Side-chain changes in an antibody Fv designed against a Trichuris acyl carrier protein

The surface that the binder covers on this target, an acyl carrier protein from Trichuris, is largely helical, with hydrophobic side chains lying among charged ones and a loop at its edge. All structures and effects on binding described here are inferred by computation, and none has been observed experimentally.

The target sequence is: MPKAGRVFFGHKPPYTMKTVRDRVLLVLQLYDKINPDKLTLSSHFTNDLGLDSLDQVEVIMAMEEEFGFEIPPADGELLMTPGDIVKYVCRKEDVYE

The starting Fv is: VH: DVQLQESGPSLVKPSQTLSLTCSVTGDSIGRNFWSWIRKFPGNRLEYMGYVSSSGSAVYNPSLKSRISITRDTSKNQYYLDLNSVTTEDTATYYCANVFLQYWGQGTLVTVSA VL: DIVLTQSPATLSVTPGNSVSLSCRASQSVEEFLHWYQQKSHESPRLLIKFADELDSGIPSRFSGSGSGTDFTLSINSVETEDFGMYFCQQARNRVFTFGGGTKLEIK

A model of the two together, with the target as the first chain:
């Protein structure tokens, strides 16, 4: 059963690549373990942002909450950068650039 | 719909702690990020900080260790405590979600002897 | 801290004319800049998010542009209900900061 999501900007908007990217980055920079100055679409969660495996689970859960769908653990393990999350969410939301 | 309402004293004496409550309806505070903002006389806005969905808080460094933002998920409320206030802390205080889309009505707090 | 400088401080305009309000950041905030309107005795109202995205219910006469350090809020054909204060806010760093505001007043 899909997890009920929480959209920070009210009701779920019509997504574009830009709006998905902006929301992913904004959600991530609110975490106190993430240095906003190091946060880019290509920043590696482990190598560049210093997250451990539990932190990465929490990041994936935050994305599920924001976008309102579940990310299977097997898929989540492959999402190592914010850009990976953006691509995944765009695919799930049928966003074409 | 999400609604926020500030409550607390309108007058606080210097050196005391300013304590405010934000009551949230229409959403659970445990699943979101919630902030405090204040507006000084002269229309200057200051973002004071926020409490995360995990219960940890991030504060504006200008408030140093004087500020505490906490929550009680069972009451669906979050709180501002600002210690050692001076007349420079006189402002209208707002609660809001972290992205400032939903705002309370604001409450004027005057710090005066 | 990221400092946001808004100009002009006050802008007098006759309804029906168009205006542009400026916000300049002390360092790049990319597209993470939001605009708010605050009328007397009201709470701030979100207008524009992420530099150029209108919030739900905001009239199309409002538009935003810019990225990096230079941002503009434009109001096409100002209406009497548009008078009040306008603030920009950066969301690039989690200790968000506001500009000093521009007062839009009737000429």
């Amino acid at each position: 059963m899909p997890k009920a999501g929480r959209v920070f900007f009210g009701h779920k908007p019509p997504y574009t690549m830009k709006t998905v990217r902006d929301r992913v980055l904004l959600v991530l920079q609110l975490y106190d373990k993430i240095n906003p100055d190091k946060l880019t679409l290509s920043s590696h969660f482990t190598n560049d942002l210093g997250l451990d495996s539990l932190d990465q689970v929490e990041v994936i859960m935050a994305m599920e909450e924001e976008f309102g769908f579940e990310i299977p653990p097997a898929d989540g393990e492959l999402l190592m950068t914010p850009g990976d999350i953006v691509k995944y969410v765009c695919r799930k939301e049928d966003v074409y650039e | 719909d999400v609604q926020l309402q500030e409550s607390g004293p309108s007058l606080v004496k210097p050196s005391q702690t300013l304590s405010l409550t934000c009551s949230v309806t229409g959403d659970s505070i445990g699943r979101n990020f919630w902030s405090w903002i204040r507006k000084f006389p002269g229309n200057r806005l200051e973002y004071m900080g926020y409490v995360s969905s995990s219960g940890s808080a991030v504060y504006n460094p200008s408030l140093k260790s004087r500020i505490s933002i906490t929550r009680d998920t069972s009451k669906n409320q979050y709180y501002l405590d600002l210690n050692s206030v001076t007349t420079e802390d006189t402002a209208t205080y707002y609660c809001a979600n972290v992205f400032l889309q939903y705002w309370g009505q604001g409450t004027l707090v005057t710090v005066s002897a | 801290d990221i400092v946001l400088t808004q100009s002009p401080a006050t802008l007098s305009v006759t309804p029906g004319n168009s205006v542009s309000l400026s916000c300049r950041a002390s360092q790049s905030v990319e597209e993470f800049l939001h605009w708010y309107q605050q009328k007397s005795h009201e709470s701030p109202r979100l207008l524009i998010k992420f530099a150029d995205e209108l919030d739900s219910g905001i009239p199309s006469r409002f538009s935003g542009s810019g990225s990096g350090t230079d941002f503009t809020l434009s109001i096409n054909s100002v209406e009497t209900e548009d008078f009040g204060m306008y603030f920009c806010q950066q969301a690039r760093n989690r200790v968000f900061t506001f500009g000093g505001g521009t007062k839009l007043e009737i000429k």

Residues are numbered sequentially along each chain, without an antibody numbering scheme. Each round alters the parent sequence, meaning the best design so far, and is judged against it.

The first round puts threonine in place of light-chain Asn93, a CDR-L3 residue that only grazes the target's Gln29, Pro36 and Asp37. On this prediction, the change would weaken binding, and it is dropped. The variant has no reliable docked position. Such light contacts do not explain the loss, although a branched side chain might disturb the loop's shape.

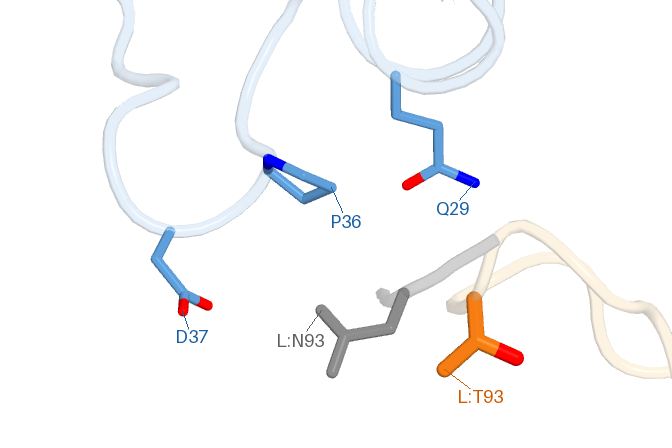
Threonine (orange) in place of light-chain Asn93 (gray), with target Gln29, Pro36 and Asp37 (blue). These views use one predicted model apiece and draw its polar contacts as dashes; a bond that most other predictions lack is treated as absent in the text.

The second round puts phenylalanine in place of heavy-chain Tyr50 and tyrosine in place of light-chain Arg94. Tyr50 rests on target Leu30 and hydrogen-bonds to its backbone. Arg94 bonds to the backbone of target Gln29, Tyr31, Asp32 and Ile34, and lies against Asp32 and Pro36. The predicted verdict is strongly destabilizing, and no dependable complex emerges. Losing the hydroxyl and the guanidinium group plausibly strips away backbone hydrogen bonds, but the effects cannot be separated.

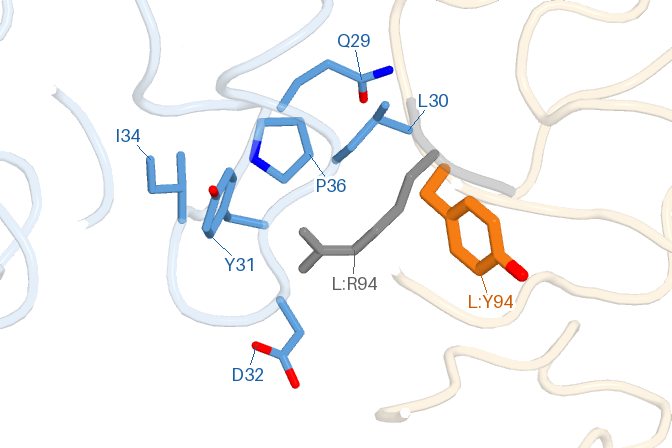
Tyrosine in place of light-chain Arg94, overlaid on the earlier pose beside target Gln29 to Asp32, Ile34 and Pro36.

The third round tries leucine in place of heavy-chain Val98, which contacts target Leu30, and methionine in place of light-chain Arg92, which hydrogen-bonds to the backbone of target Pro36. For this binder, the pair is predicted to hinder binding greatly. The model cannot place the variant with confidence. Leucine may crowd Leu30, and methionine's side chain cannot donate a hydrogen bond.

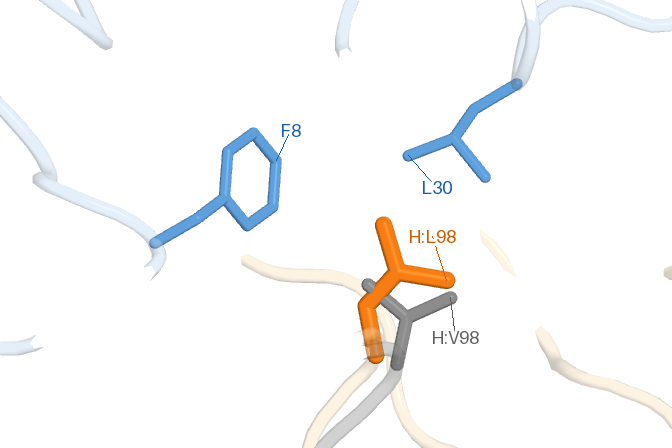
Leucine in place of heavy-chain Val98, overlaid on the earlier pose beside target Phe8 and Leu30.

The fourth round combines asparagine in place of heavy-chain Asp27, serine in place of light-chain Asn93 and arginine in place of light-chain Phe96. Asp27 has no lasting target contact, Asn93 only light ones, and Phe96 brushes target Gln29 and Leu30. The variant is expected to bind far less tightly than the parent sequence. Its docking is again uncertain. A charge beside hydrophobic Leu30 is one possible cause.

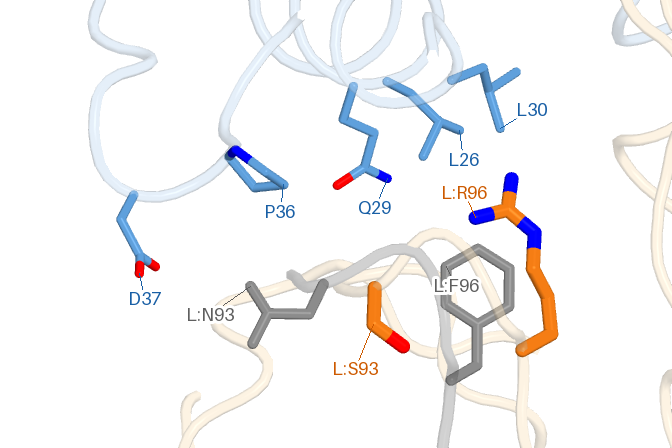
Arginine in place of light-chain Phe96 and serine in place of light-chain Asn93, with target Leu26, Gln29, Leu30, Pro36 and Asp37.

The fifth round puts glycine in place of heavy-chain Ser56, which grazes target Asp32, and leucine in place of heavy-chain Phe99, which lies against target Phe8, Phe9, Leu26 and Leu30. On this prediction, the changes would strengthen binding, and both enter the parent sequence. Leu99 keeps Leu26 and Leu30 but leaves the phenylalanines, while Gly56 still only skims Asp32. Heavy-chain Phe33 now reaches target Tyr31, and heavy-chain Ser52 and Ser54 hydrogen-bond to Asp32, although the light chain loses contact with target Leu25 and a salt bridge to Lys18. The smaller residues may let CDR-H2 settle against the target's loop.

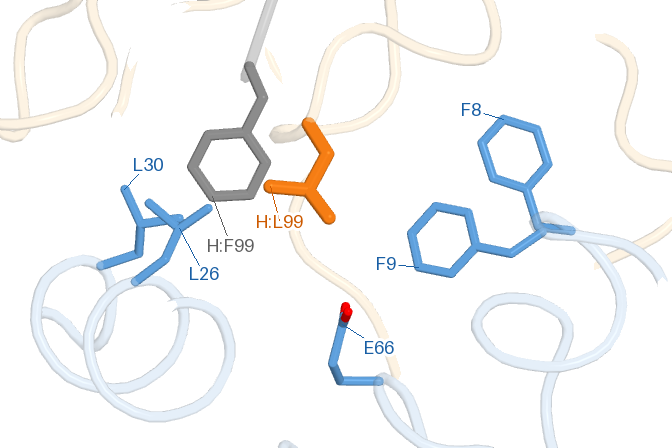
Leucine in place of heavy-chain Phe99, with target Phe8, Phe9, Leu26, Leu30 and Glu66.

The sixth round introduces valine in place of heavy-chain Tyr102, histidine in place of light-chain Glu31 and tryptophan in place of light-chain Glu53. Tyr102 has no stable target contact. Glu31 touches target Lys18 and forms a salt bridge with Arg21, close to the like charge of Asp22, and Glu53 pairs with target Arg23. The computed verdict is destabilizing. His31 retains Lys18, Trp53 spreads over target Pro13, Thr19 and Arg23, and heavy-chain Arg31 gains target Met61. The added packing apparently fails to repay the lost salt bridges.

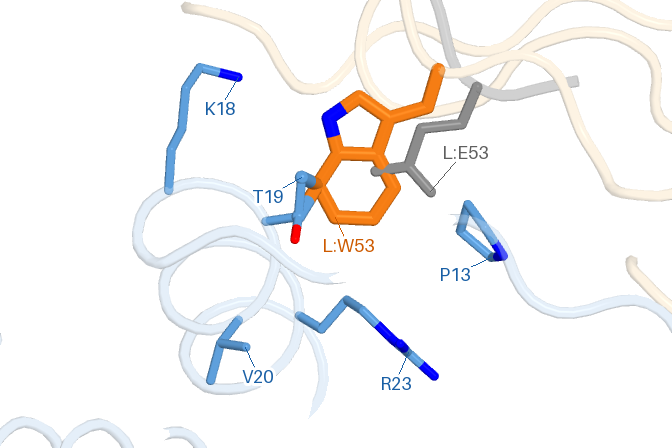
Tryptophan in place of light-chain Glu53, with target Pro13, Lys18, Thr19, Val20 and Arg23.

The seventh round puts lysine in place of light-chain Glu31, the partner of target Arg21, and leucine in place of light-chain Arg94, which bonds to the backbone of target Gln29, Tyr31 and Ile34. For this binder, the combination is predicted to hinder binding. Lys31 makes no consistent contact, and Leu94 only rests on target Leu30. Both charge reversal near Arg21 and the missing hydrogen bonds could contribute.

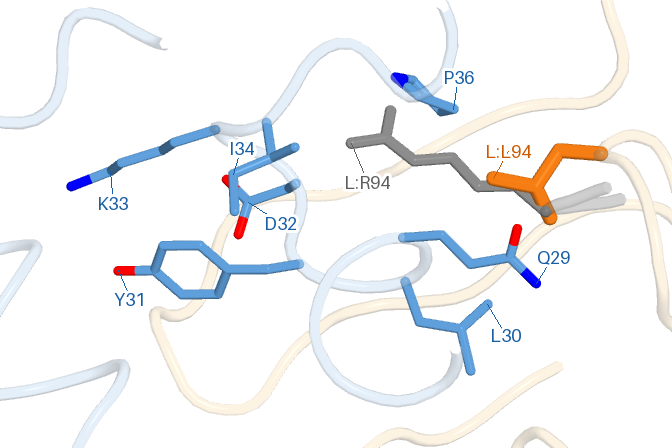
Leucine in place of light-chain Arg94, with target Gln29 to Ile34 and Pro36.

The eighth round tests valine in place of light-chain Phe32, which covers target Asp22 and Leu26, and lysine in place of the backbone-binding light-chain Arg94. The modelled complex binds far less tightly than that of the parent sequence. No trustworthy pose results. Lysine keeps the charge but probably cannot span several carbonyls as arginine can, and valine offers less surface than an aromatic ring.

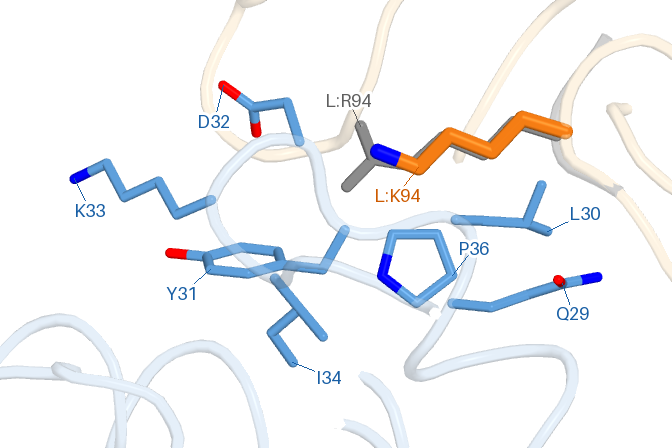
Lysine in place of light-chain Arg94, with target Gln29 to Ile34 and Pro36.

The ninth round puts lysine in place of heavy-chain Ser53, which grazes target Tyr31, and asparagine in place of light-chain Phe96, now seated on target Leu30. On this prediction, the pair would make binding weaker. Lys53 forms a salt bridge with target Glu65, Asn96 loses its hold, and contacts shift around target Arg6, Phe8 and Phe9. Uncovering Leu30 may cost more than the salt bridge returns.

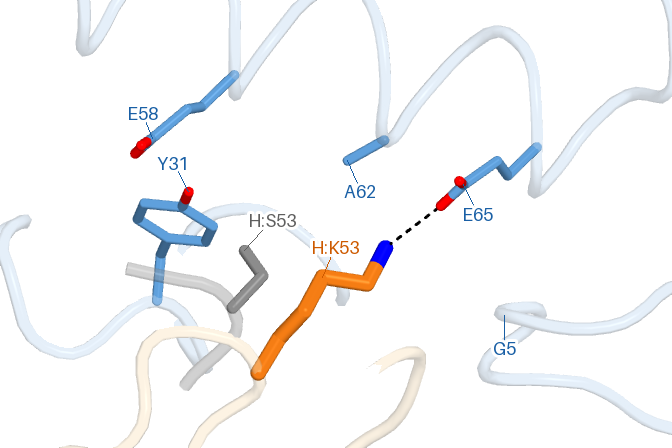
Lysine in place of heavy-chain Ser53, with target Gly5, Tyr31, Glu58, Ala62 and Glu65.

The tenth round makes a single change, threonine in place of heavy-chain Ser54, which lies against target Tyr31 and hydrogen-bonds to Asp32. The change is predicted to be destabilizing. Threonine keeps both interactions, so the contacts do not account for the result, though its extra methyl group may fit awkwardly.

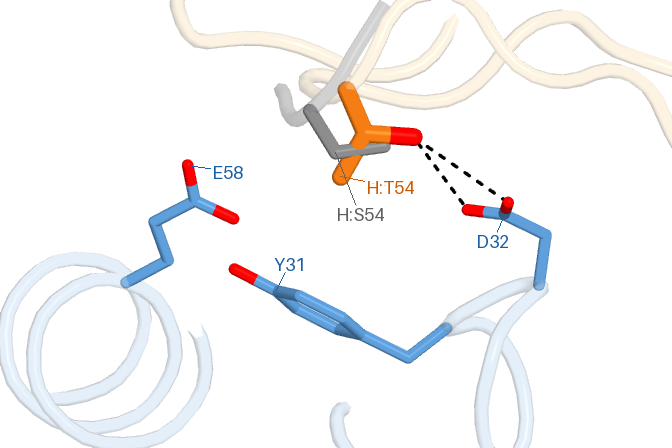
Threonine in place of heavy-chain Ser54, with target Tyr31, Asp32 and Glu58.

The eleventh round puts alanine in place of the same heavy-chain Ser54, beside target Tyr31 and Asp32. For this binder, alanine is expected to hinder binding. It maintains neither contact. Taken with the threonine result, this suggests that the site prefers a hydroxyl on a small, unbranched side chain.

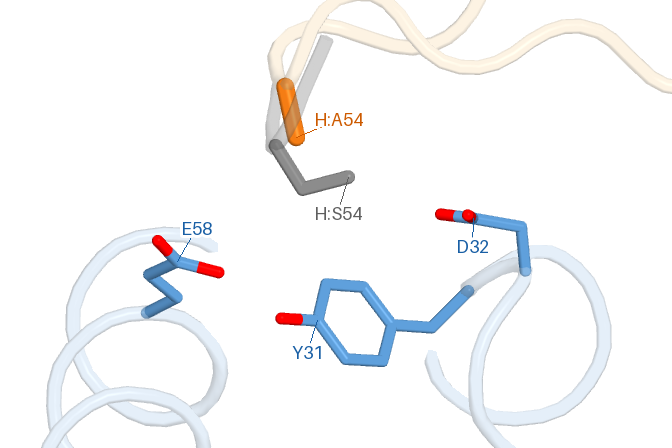
Alanine in place of heavy-chain Ser54, with target Tyr31, Asp32 and Glu58.

The twelfth round places phenylalanine in place of heavy-chain Arg31 and glutamine in place of light-chain Glu53, residues that form salt bridges with target Glu65 and Arg23 respectively. The variant is computed to bind less tightly than the parent sequence. Phe31 lies against target Met61 and Glu65, while Gln53 merely brushes Thr19. Neutral side chains seem to be poor substitutes for one or both charge pairs.

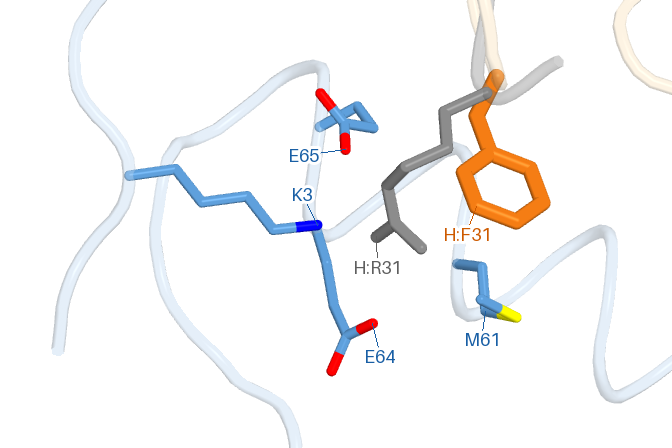
Phenylalanine in place of heavy-chain Arg31, with target Lys3, Met61, Glu64 and Glu65.

The thirteenth round pairs methionine in place of light-chain Ala91, whose backbone bonds to target Gln29, with tyrosine in place of light-chain Arg94, which holds the backbone of the target's loop. On this prediction, binding would be weaker. Met91 keeps the Gln29 bond and adds packing on target Leu26, but Tyr94 finds no steady partner. Loss of the arginine is the likelier cause, though it is not isolated.

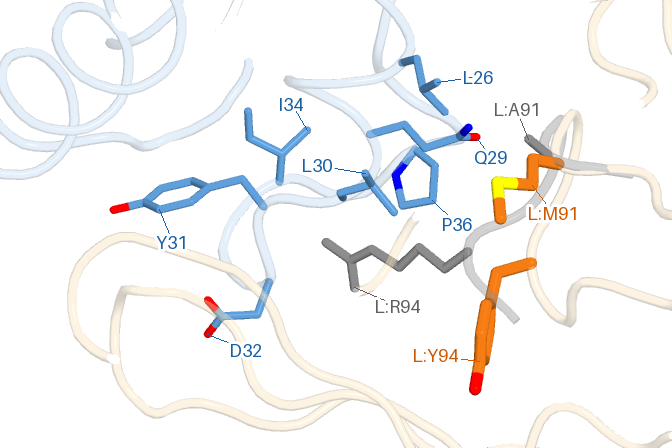
Tyrosine in place of light-chain Arg94 and methionine in place of light-chain Ala91, with target Leu26, Gln29 to Asp32, Ile34 and Pro36.

The fourteenth round puts leucine in place of heavy-chain Ser53, which only skims target Tyr31. The predicted verdict is strongly stabilizing, and the variant becomes the parent sequence. Leu53 packs against target Glu58 and Ala62, heavy-chain Arg31 gains target Met61, and heavy-chain Ser52 bonds to the backbone of target Asp32. As the only change, leucine earns the credit, probably by burying nonpolar helix surface beyond serine's reach.

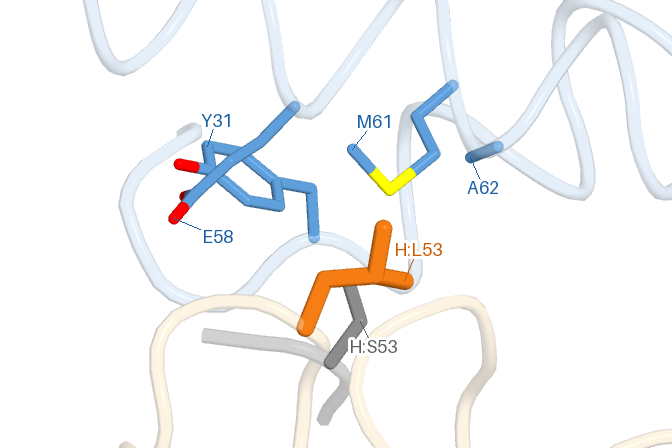
Leucine in place of heavy-chain Ser53, with target Tyr31, Glu58, Met61 and Ala62.

The fifteenth round brings isoleucine in place of heavy-chain Val58, lysine in place of heavy-chain Leu100 and valine in place of light-chain Ala91. Val58 touches target Asp32, Leu100 has no lasting target contact, and Ala91 makes its backbone bond to target Gln29. For this binder, the set is predicted to help binding, and all three pass into the parent sequence. Ile58 stays on Asp32, Lys100 forms a salt bridge with target Glu65, and Val91 adds target Leu26 while keeping its bond. Heavy-chain Leu99 gains packing on target Val27 and Leu30, and the backbone of light-chain Arg92 bonds to Gln29. Closer packing and the new charge pair could both contribute.

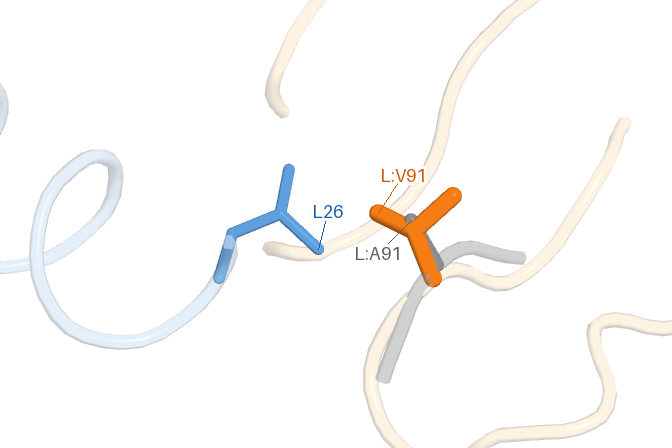
Valine in place of light-chain Ala91, with target Leu26.

The sixteenth round puts isoleucine in place of heavy-chain Phe33, which covers target Leu30 and Tyr31, and lysine in place of heavy-chain Leu99, which sits on target Leu26, Val27 and Leu30. The modelled variant binds far less tightly than the parent sequence and is discarded. Ile33 retains only Leu30, and Lys99 trades its hydrophobic contacts for a salt bridge with target Glu66. The light chain gains contacts with target Leu25 and Asp32, while the heavy chain loses packing on Tyr31, Met61 and Glu65. A salt bridge seems inadequate compensation for opening the hydrophobic centre.

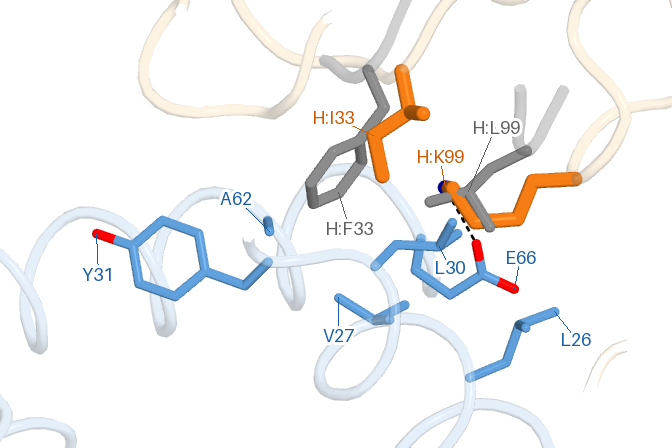
Lysine in place of heavy-chain Leu99 and isoleucine in place of heavy-chain Phe33, with target Leu26, Val27, Leu30, Tyr31, Ala62 and Glu66.

The best design is therefore that of the fifteenth round, with a confidently modelled interface and far better predicted binding than the start. It carries heavy-chain Leu53, Gly56, Ile58, Leu99 and Lys100, and light-chain Val91.

Its sequence is: VH: DVQLQESGPSLVKPSQTLSLTCSVTGDSIGRNFWSWIRKFPGNRLEYMGYVSLSGGAIYNPSLKSRISITRDTSKNQYYLDLNSVTTEDTATYYCANVLKQYWGQGTLVTVSA VL: DIVLTQSPATLSVTPGNSVSLSCRASQSVEEFLHWYQQKSHESPRLLIKFADELDSGIPSRFSGSGSGTDFTLSINSVETEDFGMYFCQQVRNRVFTFGGGTKLEIK

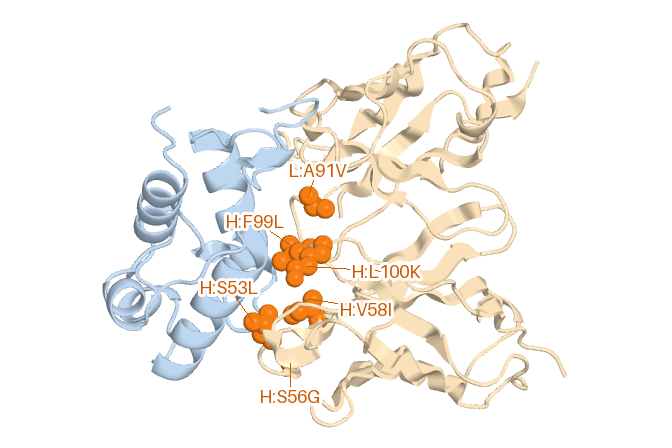
The whole final complex, with the target in pale blue, the binder in pale orange and side chains that differ from the start as orange spheres.

The predictions favor a binder that covers target Leu26, Val27, Leu30 and Tyr31 with hydrophobic side chains, here heavy-chain Phe33, Tyr50, Val98 and Leu99 and light-chain Phe50, Val91 and Phe96. They also favor leucine at heavy-chain position 53, which ends up against target Met61 and Ala62 and gives the clearest individual gain. The target's loop appears to want hydrogen-bond donors: serine at heavy-chain position 54 for Asp32, and arginine at light-chain position 94 for the backbone. At the rim, the favored charges are complementary, with light-chain Glu31 and Glu53 facing target Arg21 and Arg23, and heavy-chain Arg31 and Lys100 facing the acidic patch of Glu64 and Glu65.

The same predictions argue against charged or polar residues over the target's central leucines, against giving up rim salt bridges for packing, and against replacing light-chain Arg94, although these cautions rest on combined changes. Single changes also disfavor threonine at light-chain position 93, and threonine or alanine at heavy-chain position 54.